# A nanobody against ribonuclease P protein component 4

The starting design is a 123-residue nanobody (VHH) that lies across both helices and strands of its target, ribonuclease P protein component 4 from a Candidatus Helarchaeota archaeon. Every structure here, and every gain, loss or tie in binding, is a computational estimate rather than a measurement.

Target sequence: MANRIIKRKKFIKKIASEQIIVLFEQAKQIFKEDPGKSQRYTDMARAISKKCKARIPGQYKIQICRHCKSYLMPGKNCRIRIRSNKKRHMTITCFNCKKSTRYYY

Starting binder, numbered sequentially along the chain: QVQLQESGGGLVQPGGSLRLSCAASGDISSFITMGWYRQAPGHQRELVAVKTSGGTTAYTESVKGRFTISRDNARKMVYLQMNSLKPEDTAVYYCNASVLVRRGGYLGWYDYWGQGTQVTVSS

Backbone model:
Amino acid sequence: MANRIIKRKKFIKKIASEQIIVLFEQAKQIFKEDPGKSQRYTDMARAISKKCKARIPGQYKIQICRHCKSYLMPGKNCRIRIRSNKKRHMTITCFNCKKSTRYYY
Amino acid sequence: QVQLQESGGGLVQPGGSLRLSCAASGDISSFITMGWYRQAPGHQRELVAVKTSGGTTAYTESVKGRFTISRDNARKMVYLQMNSLKPEDTAVYYCNASVLVRRGGYLGWYDYWGQGTQVTVSS
């Protein structure tokens, strides 16, 4: 029945979304002690998002370099600058790959 | 400055229930996440439950089905209802809030923590 498949897909996405959040919170918690483990948690969250088609919440998307996929901690391996010229935005510069990403908000 | 104050800890028997409360005050613009962590002696602090500003909740595996996080935005409160408590839940429980805070022309990621409230589950 198509209804059972739709309900199962929604349940899987719900579980995946919860796991994504847990992994990002764990990555944040361990970053100073073990940046490599922090990156592994981040990579796991990205893999779950792709496999289960579960969206990563926007607040966690800014914690991943869009170019090299490094976990980002301001003041350690990236810089976030606020700009208020014509349109209000933030610019995140990743120190691992040296590329910048702009987010409007 | 953000200040967090936990309450509701105590001594309970296995199978019992407790409700932890966390009141937030200070320079509150918007919290990205609020949640609960716990730390038992000799262990690292671990995530228990978190609720995002978008309303999504997540729990560590060992508490799923037993603990419920909830949030009262108007009163700036977050709660943790703990049911079916086990001795391994014994820990100091800390309220946490995570915020992107503007300092000069830059944003910094800041975590604020409460002082902790002791939960002891013992026969």

The binder's CDR2 and neighbouring framework cover the target's helical residues E18, I21, V22 and E25, while I32 of CDR1 rests against target Q59. CDR3 runs along the target strand from R79 to I82, forming backbone hydrogen bonds, then returns past target P74, Q63 and K28. Each step alters the baseline, the best design so far.

## D111W

Under D111W, predicted affinity for the target drops sharply. Binder D111, in CDR3, forms a salt bridge with target K28. Tryptophan removes the negative charge and adds bulk, and the variant cannot be placed reliably on the target. Losing the ion pair is a likely cause.

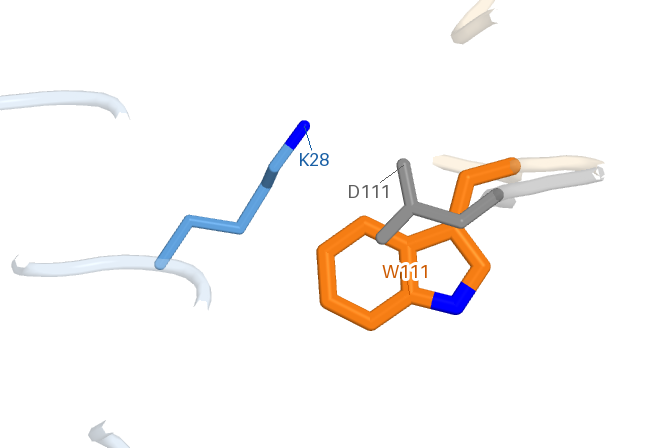
D111W is overlaid on the earlier pose beside target K28, with the old side chain gray, the new one orange and target residues blue. Each close-up shows one of several predicted models, with close polar atoms joined by dashes; a bond that most other predictions lack is treated as absent in the text.

## W109E

For the W109E variant, binding probably deteriorates severely. The CDR3 tryptophan lies against target Q63 and P74, and no dependable pose emerges without it. Glutamate presumably cannot replace the broad ring that covers the proline.

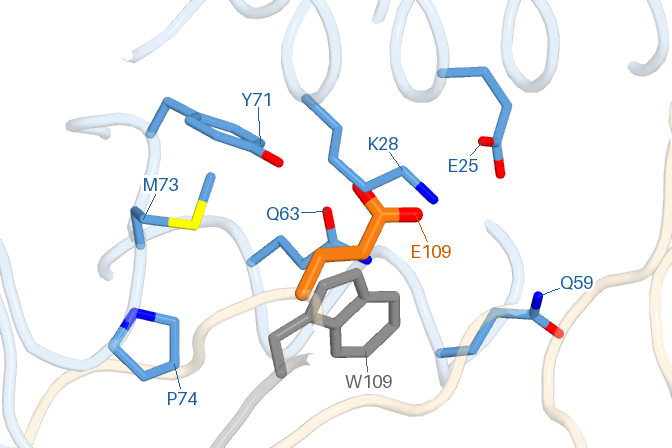
W109E is overlaid on the earlier pose among target residues including K28, Q63 and P74.

## I32V+A58R+Y106N

Variant I32V+A58R+Y106N shows a large loss in computed affinity. In the baseline, binder I32 meets target Q59, A58 sits against target E18 and I21, and Y106 lies along target R79 and R81. Two side chains shrink while a small one grows long and charged. The pose becomes uncertain, and any of the three could be responsible.

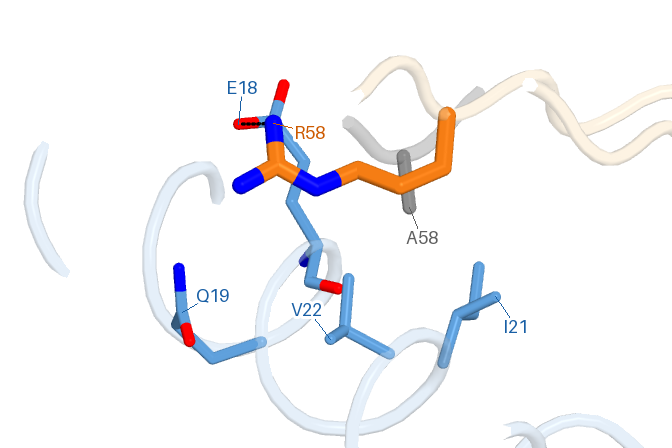
A58R is shown with target E18, Q19, I21 and V22.

## T56I+R102I

Modelling places T56I+R102I below the baseline. Binder T56 in CDR2 contacts target I21, and R102 in CDR3 contacts target I82. Isoleucines might seem natural partners for both, but the variant has no well-defined pose, so contacts cannot explain the loss.

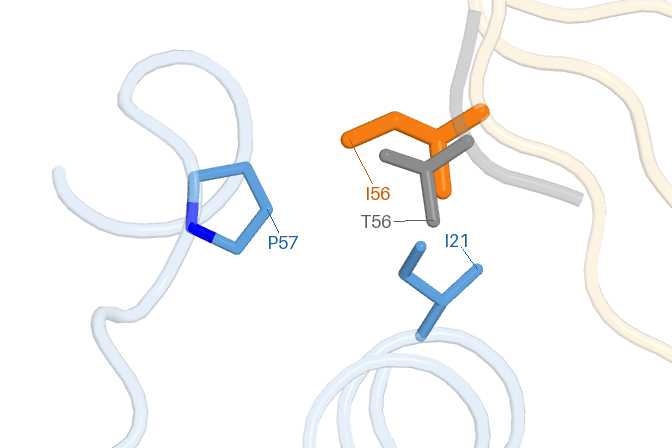
T56I is shown with target I21 and P57.

## A58H+Y106F+W109Y

As far as predicted binding goes, A58H+Y106F+W109Y is highly detrimental. It puts a ring against target E18 and I21, removes a hydroxyl near target R79 and R81, and shrinks the ring over target P74. The pose is again unresolved. Keeping binder positions 106 and 109 aromatic is not enough in this combination.

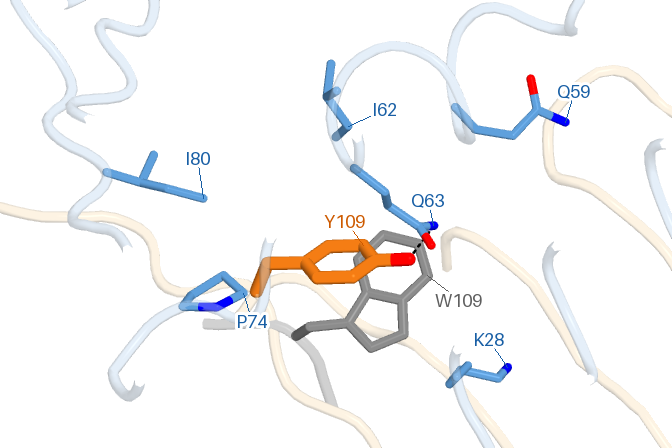
W109Y is shown among target residues including K28, Q63 and P74.

## I32F

When introduced into this binder, I32F improves predicted binding. The isoleucine contacts only target Q59, whereas phenylalanine also reaches target I62 and makes a backbone hydrogen bond to Q59. Elsewhere, binder W109 picks up target L72, and binder T52 loses Q59. The larger nonpolar ring probably fills the space beside this helix better. I32F enters the baseline.

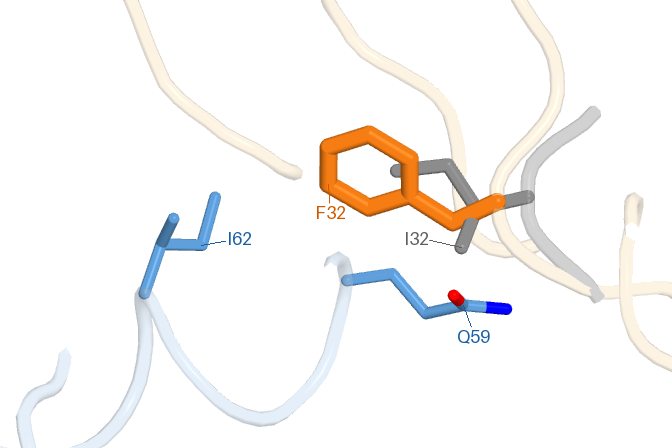
I32F is shown with target Q59 and I62.

## T56W+G104W+L107Y

Under T56W+G104W+L107Y, expected affinity holds roughly steady. Binder W56 keeps target I21 and adds S17 and P57, while W104 finds no lasting partner. Binder Y107 retains target I80 and I82 but gives up the leucine's contacts with target M90 and Y105. Other contacts shift, and the backbone hydrogen bond from binder G105 to target I82 disappears. Gains and losses may cancel, and the baseline stays.

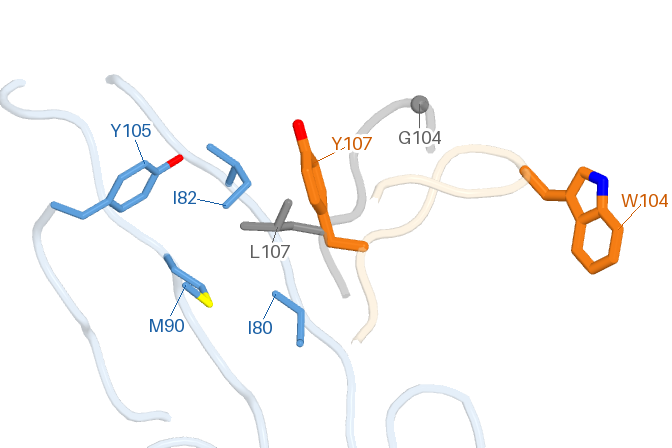
L107Y and G104W are shown with target I80, I82, M90 and Y105.

## T52S

For the T52S variant, binding probably weakens. The CDR2 threonine rests against target I21, but serine, a methyl group shorter, loses that contact and only grazes target Q59. Binder F32 also loses its backbone hydrogen bond to Q59. The methyl appears to supply a snug nonpolar fit that helps seat the neighbouring loop.

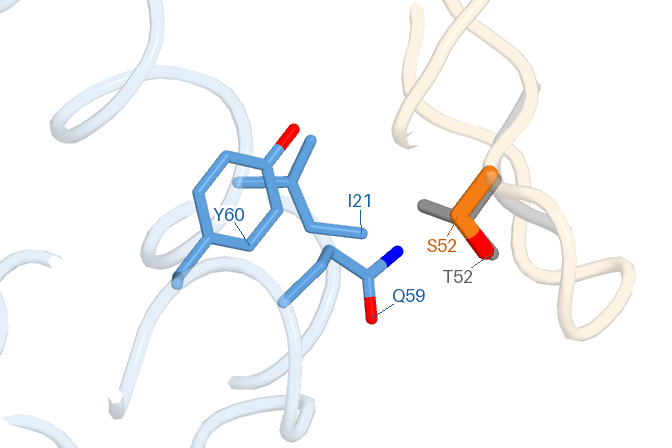
T52S is shown with target I21, Q59 and Y60.

## S53L

Variant S53L shows a loss in computed affinity. Serine and leucine at this CDR2 position both make only marginal contact with target Q59, so the contacts offer no clear explanation. A small polar residue may simply suit the spot beside the glutamine better.

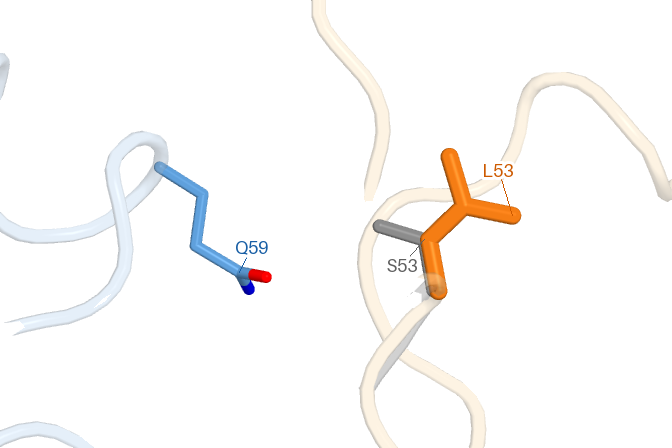
S53L is shown with target Q59.

## F32L+Y106W+D111K

Modelling places F32L+Y106W+D111K far below the baseline, with no trustworthy pose. The binder loses its ring against target Q59 and I62, enlarges the one beside target R79, and turns the partner of target K28 positive. Repulsion between lysines is a plausible contributor, consistent with D111W, though it is not isolated here.

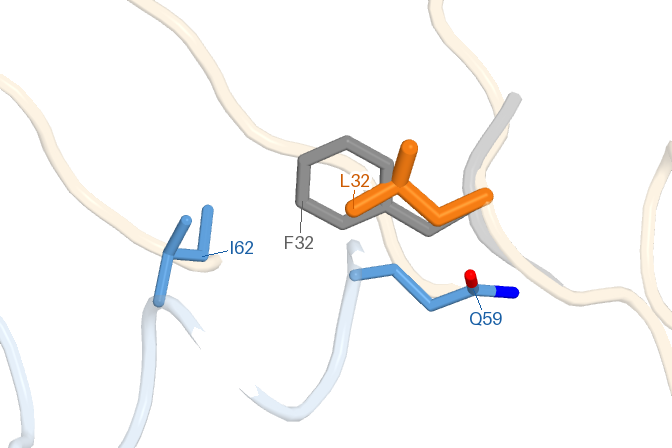
F32L is overlaid on the earlier pose beside target Q59 and I62.

## F31Y+T56S+G105L

As far as predicted binding goes, F31Y+T56S+G105L is beneficial. Binder position 31 has no stable target contact before or after, and S56 draws back from target I21. Binder L105 keeps the glycine's backbone hydrogen bond to target I82 and adds contact with target R81, whose long side chain offers some nonpolar surface.

Binder T52 regains target Q59, while binder L107 and W109 lose target M90 and L72, respectively. No single substitution can be credited, and all three are carried forward.

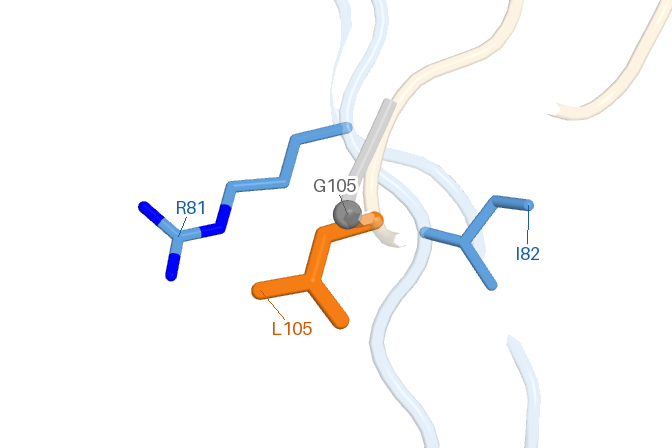
G105L is shown with target R81 and I82.

## G108Y

When introduced into this binder, G108Y has little effect on predicted binding. The CDR3 glycine has no consistent partner, and tyrosine reaches target G75. There seems to be room for a ring but little reward for it, and the glycine stays.

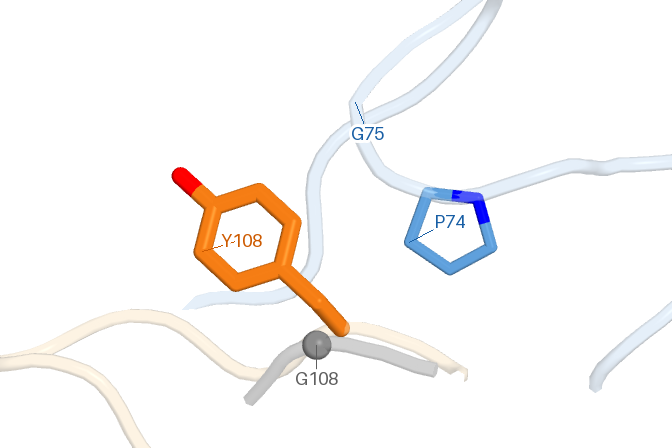
G108Y is shown with target P74 and G75.

## F32Y+G104N

Under F32Y+G104N, predicted affinity goes down. Binder Y32 keeps the backbone hydrogen bond to target Q59 but loses the side-chain packing against Q59 and I62, and N104 stays free of steady contact. Binder Y31 reaches target M90, while binder L47 and V50 lose target V22 and E25. The added hydroxyl may fit poorly where phenylalanine sat.

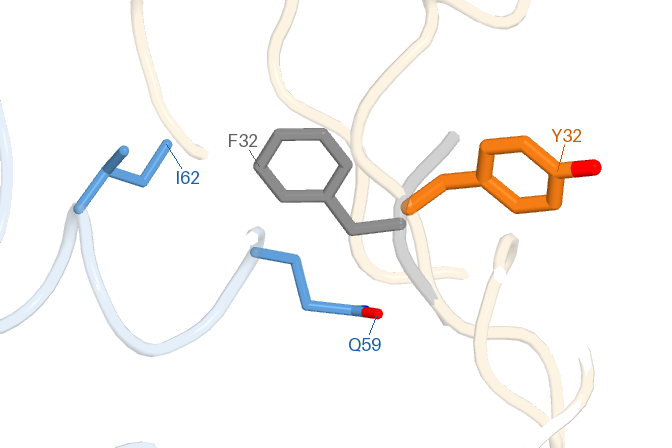
F32Y is shown with target Q59 and I62.

## F32Y+R102K

For the F32Y+R102K variant, binding probably declines. Binder K102 keeps the contact with target I82 and avoids the arginine's close approach to the like-charged target R88. Binder Y31 gains target G58, and binder L105 loses target R81. Y32 again sheds its packing against target Q59 and I62, which makes it the likelier culprit, although it is never tested alone.

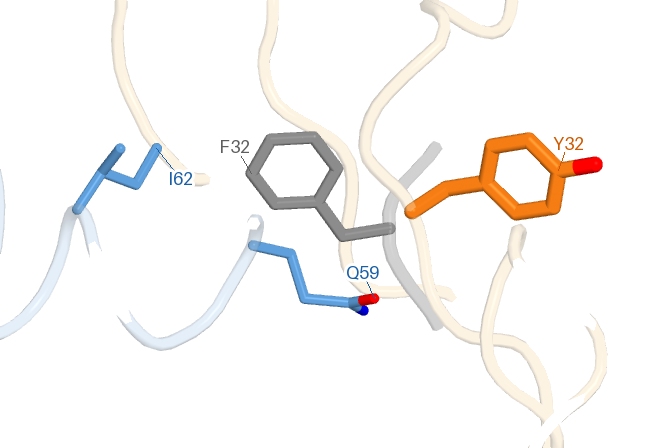
F32Y is shown beside target Q59 and I62.

## T52R+S56N+G104A

Variant T52R+S56N+G104A shows a large loss in computed affinity. Binder R52 keeps target I21, adds P57 and Y60, and hydrogen-bonds to Q59, while N56 and A104 remain peripheral. Across the interface, binder L105 loses target R81 and binder W109 loses target Q63. The long arginine may win local contacts at the expense of CDR3's fit, but the three changes are not separated.

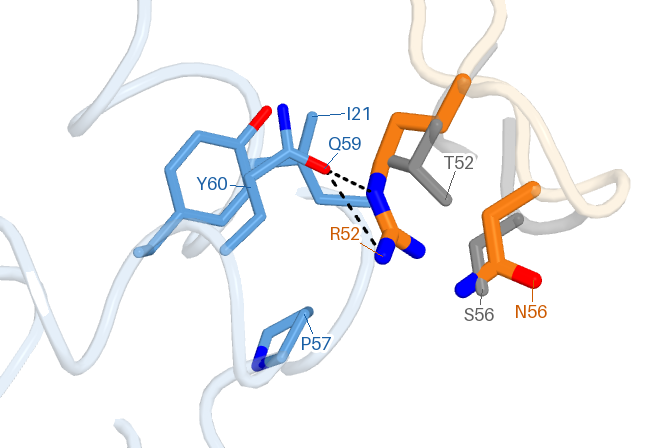
T52R and S56N are shown with target I21, P57, Q59 and Y60.

## L107F

Modelling places L107F below the baseline. Phenylalanine preserves the leucine's backbone hydrogen bond to target I80 and its packing against I80 and I82, and extends to target M90 and Y105. Binder L105, however, loses target R81. The ring may shift CDR3 along the strand, and the earlier tie involving L107Y could have hidden such a cost among its other changes.

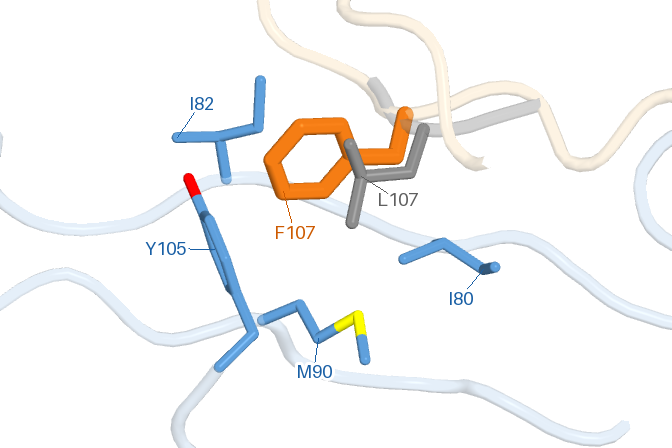
L107F is shown with target I80, I82, M90 and Y105.

## Y59V+L105D

As far as predicted binding goes, Y59V+L105D is beneficial. Binder position 59, in CDR2, only brushes target V22 with either side chain. Binder D105 keeps the backbone hydrogen bond to target I82 but gives up the leucine's contact with target R81. A negative charge may suit this arginine-rich strand, yet no salt bridge appears, and the contacts leave the gain unexplained. Both substitutions join the baseline.

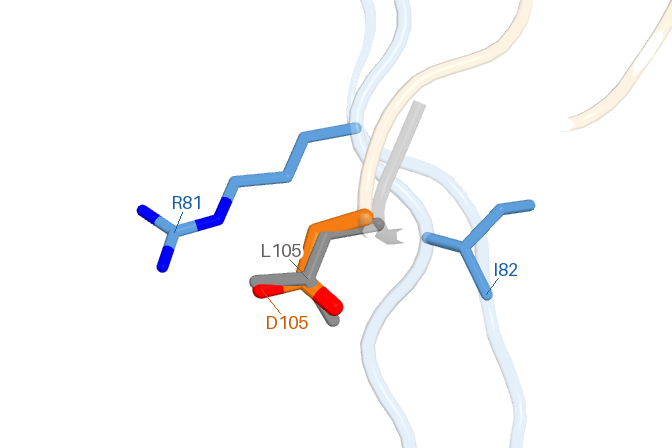
L105D is shown with target R81 and I82.

## G54E+T57S+R102S

When introduced into this binder, G54E+T57S+R102S leaves predicted binding about the same. Binder E54 loses the glycine's backbone hydrogen bond to target Q59, position 57 stays at the fringe of target E18 and I21, and S102 nearly lets go of target I82. A new salt bridge between binder D105 and target R81 may offset these losses. The baseline is unchanged.

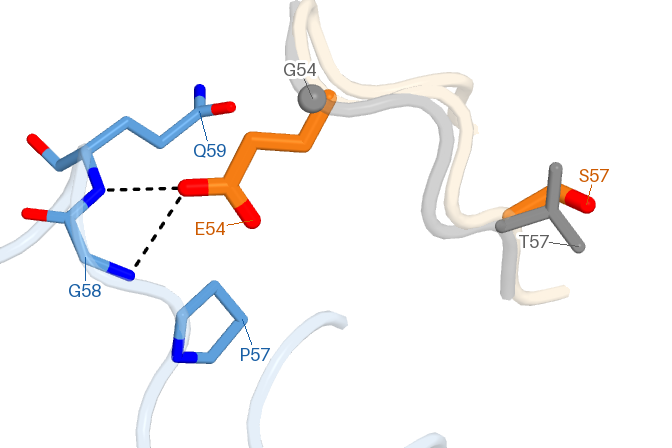
G54E and T57S are shown with target P57, G58 and Q59.

## The final design

The best design comes from the Y59V+L105D step and differs from the start by F31Y+I32F+T56S+Y59V+G105D. It is predicted to bind far better than the starting nanobody, with a confidently modelled interface.

Final sequence: QVQLQESGGGLVQPGGSLRLSCAASGDISSYFTMGWYRQAPGHQRELVAVKTSGGSTAVTESVKGRFTISRDNARKMVYLQMNSLKPEDTAVYYCNASVLVRRGDYLGWYDYWGQGTQVTVSS

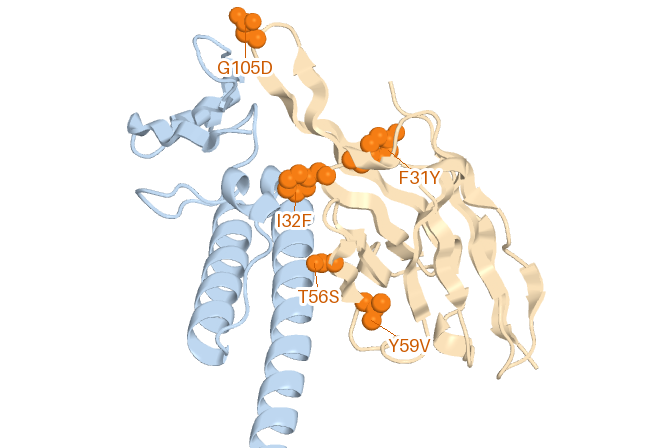
The final complex is shown with the target pale blue, the binder pale orange and the side chains that differ from the start as orange spheres.

## What this target wants from a binder

The predictions favor an acidic residue at binder position 111 to pair with target K28, and a broad aromatic ring at 109 over target Q63 and P74. Single substitutions at either are expected to be very costly. At binder position 32 they favor phenylalanine against the helix bearing target Q59 and I62. Nearby in CDR2, compact residues do well: threonine at 52 against target I21, and serine at 53, which hydrogen-bonds to target Q59 in the final model.

Along the target strand, the favored design has backbone hydrogen bonds from binder positions 105 and 107 to target I82 and I80. Leucine is preferred to phenylalanine at 107, while 105 accommodates glycine, leucine or aspartate. Binder Y37, L47 and V50 stay around target E25, but are not tested. Binder A58 and Y106 are replaced only in poorly faring combinations, so their individual needs remain uncertain.

The predictions argue against removing the charge at binder position 111, putting an acid at 109, trimming 52 or placing leucine at 53, and less firmly against tyrosine at 32 or arginine at 52. Extra contact from a larger side chain is no guarantee of better predicted binding, particularly when contacts elsewhere are lost.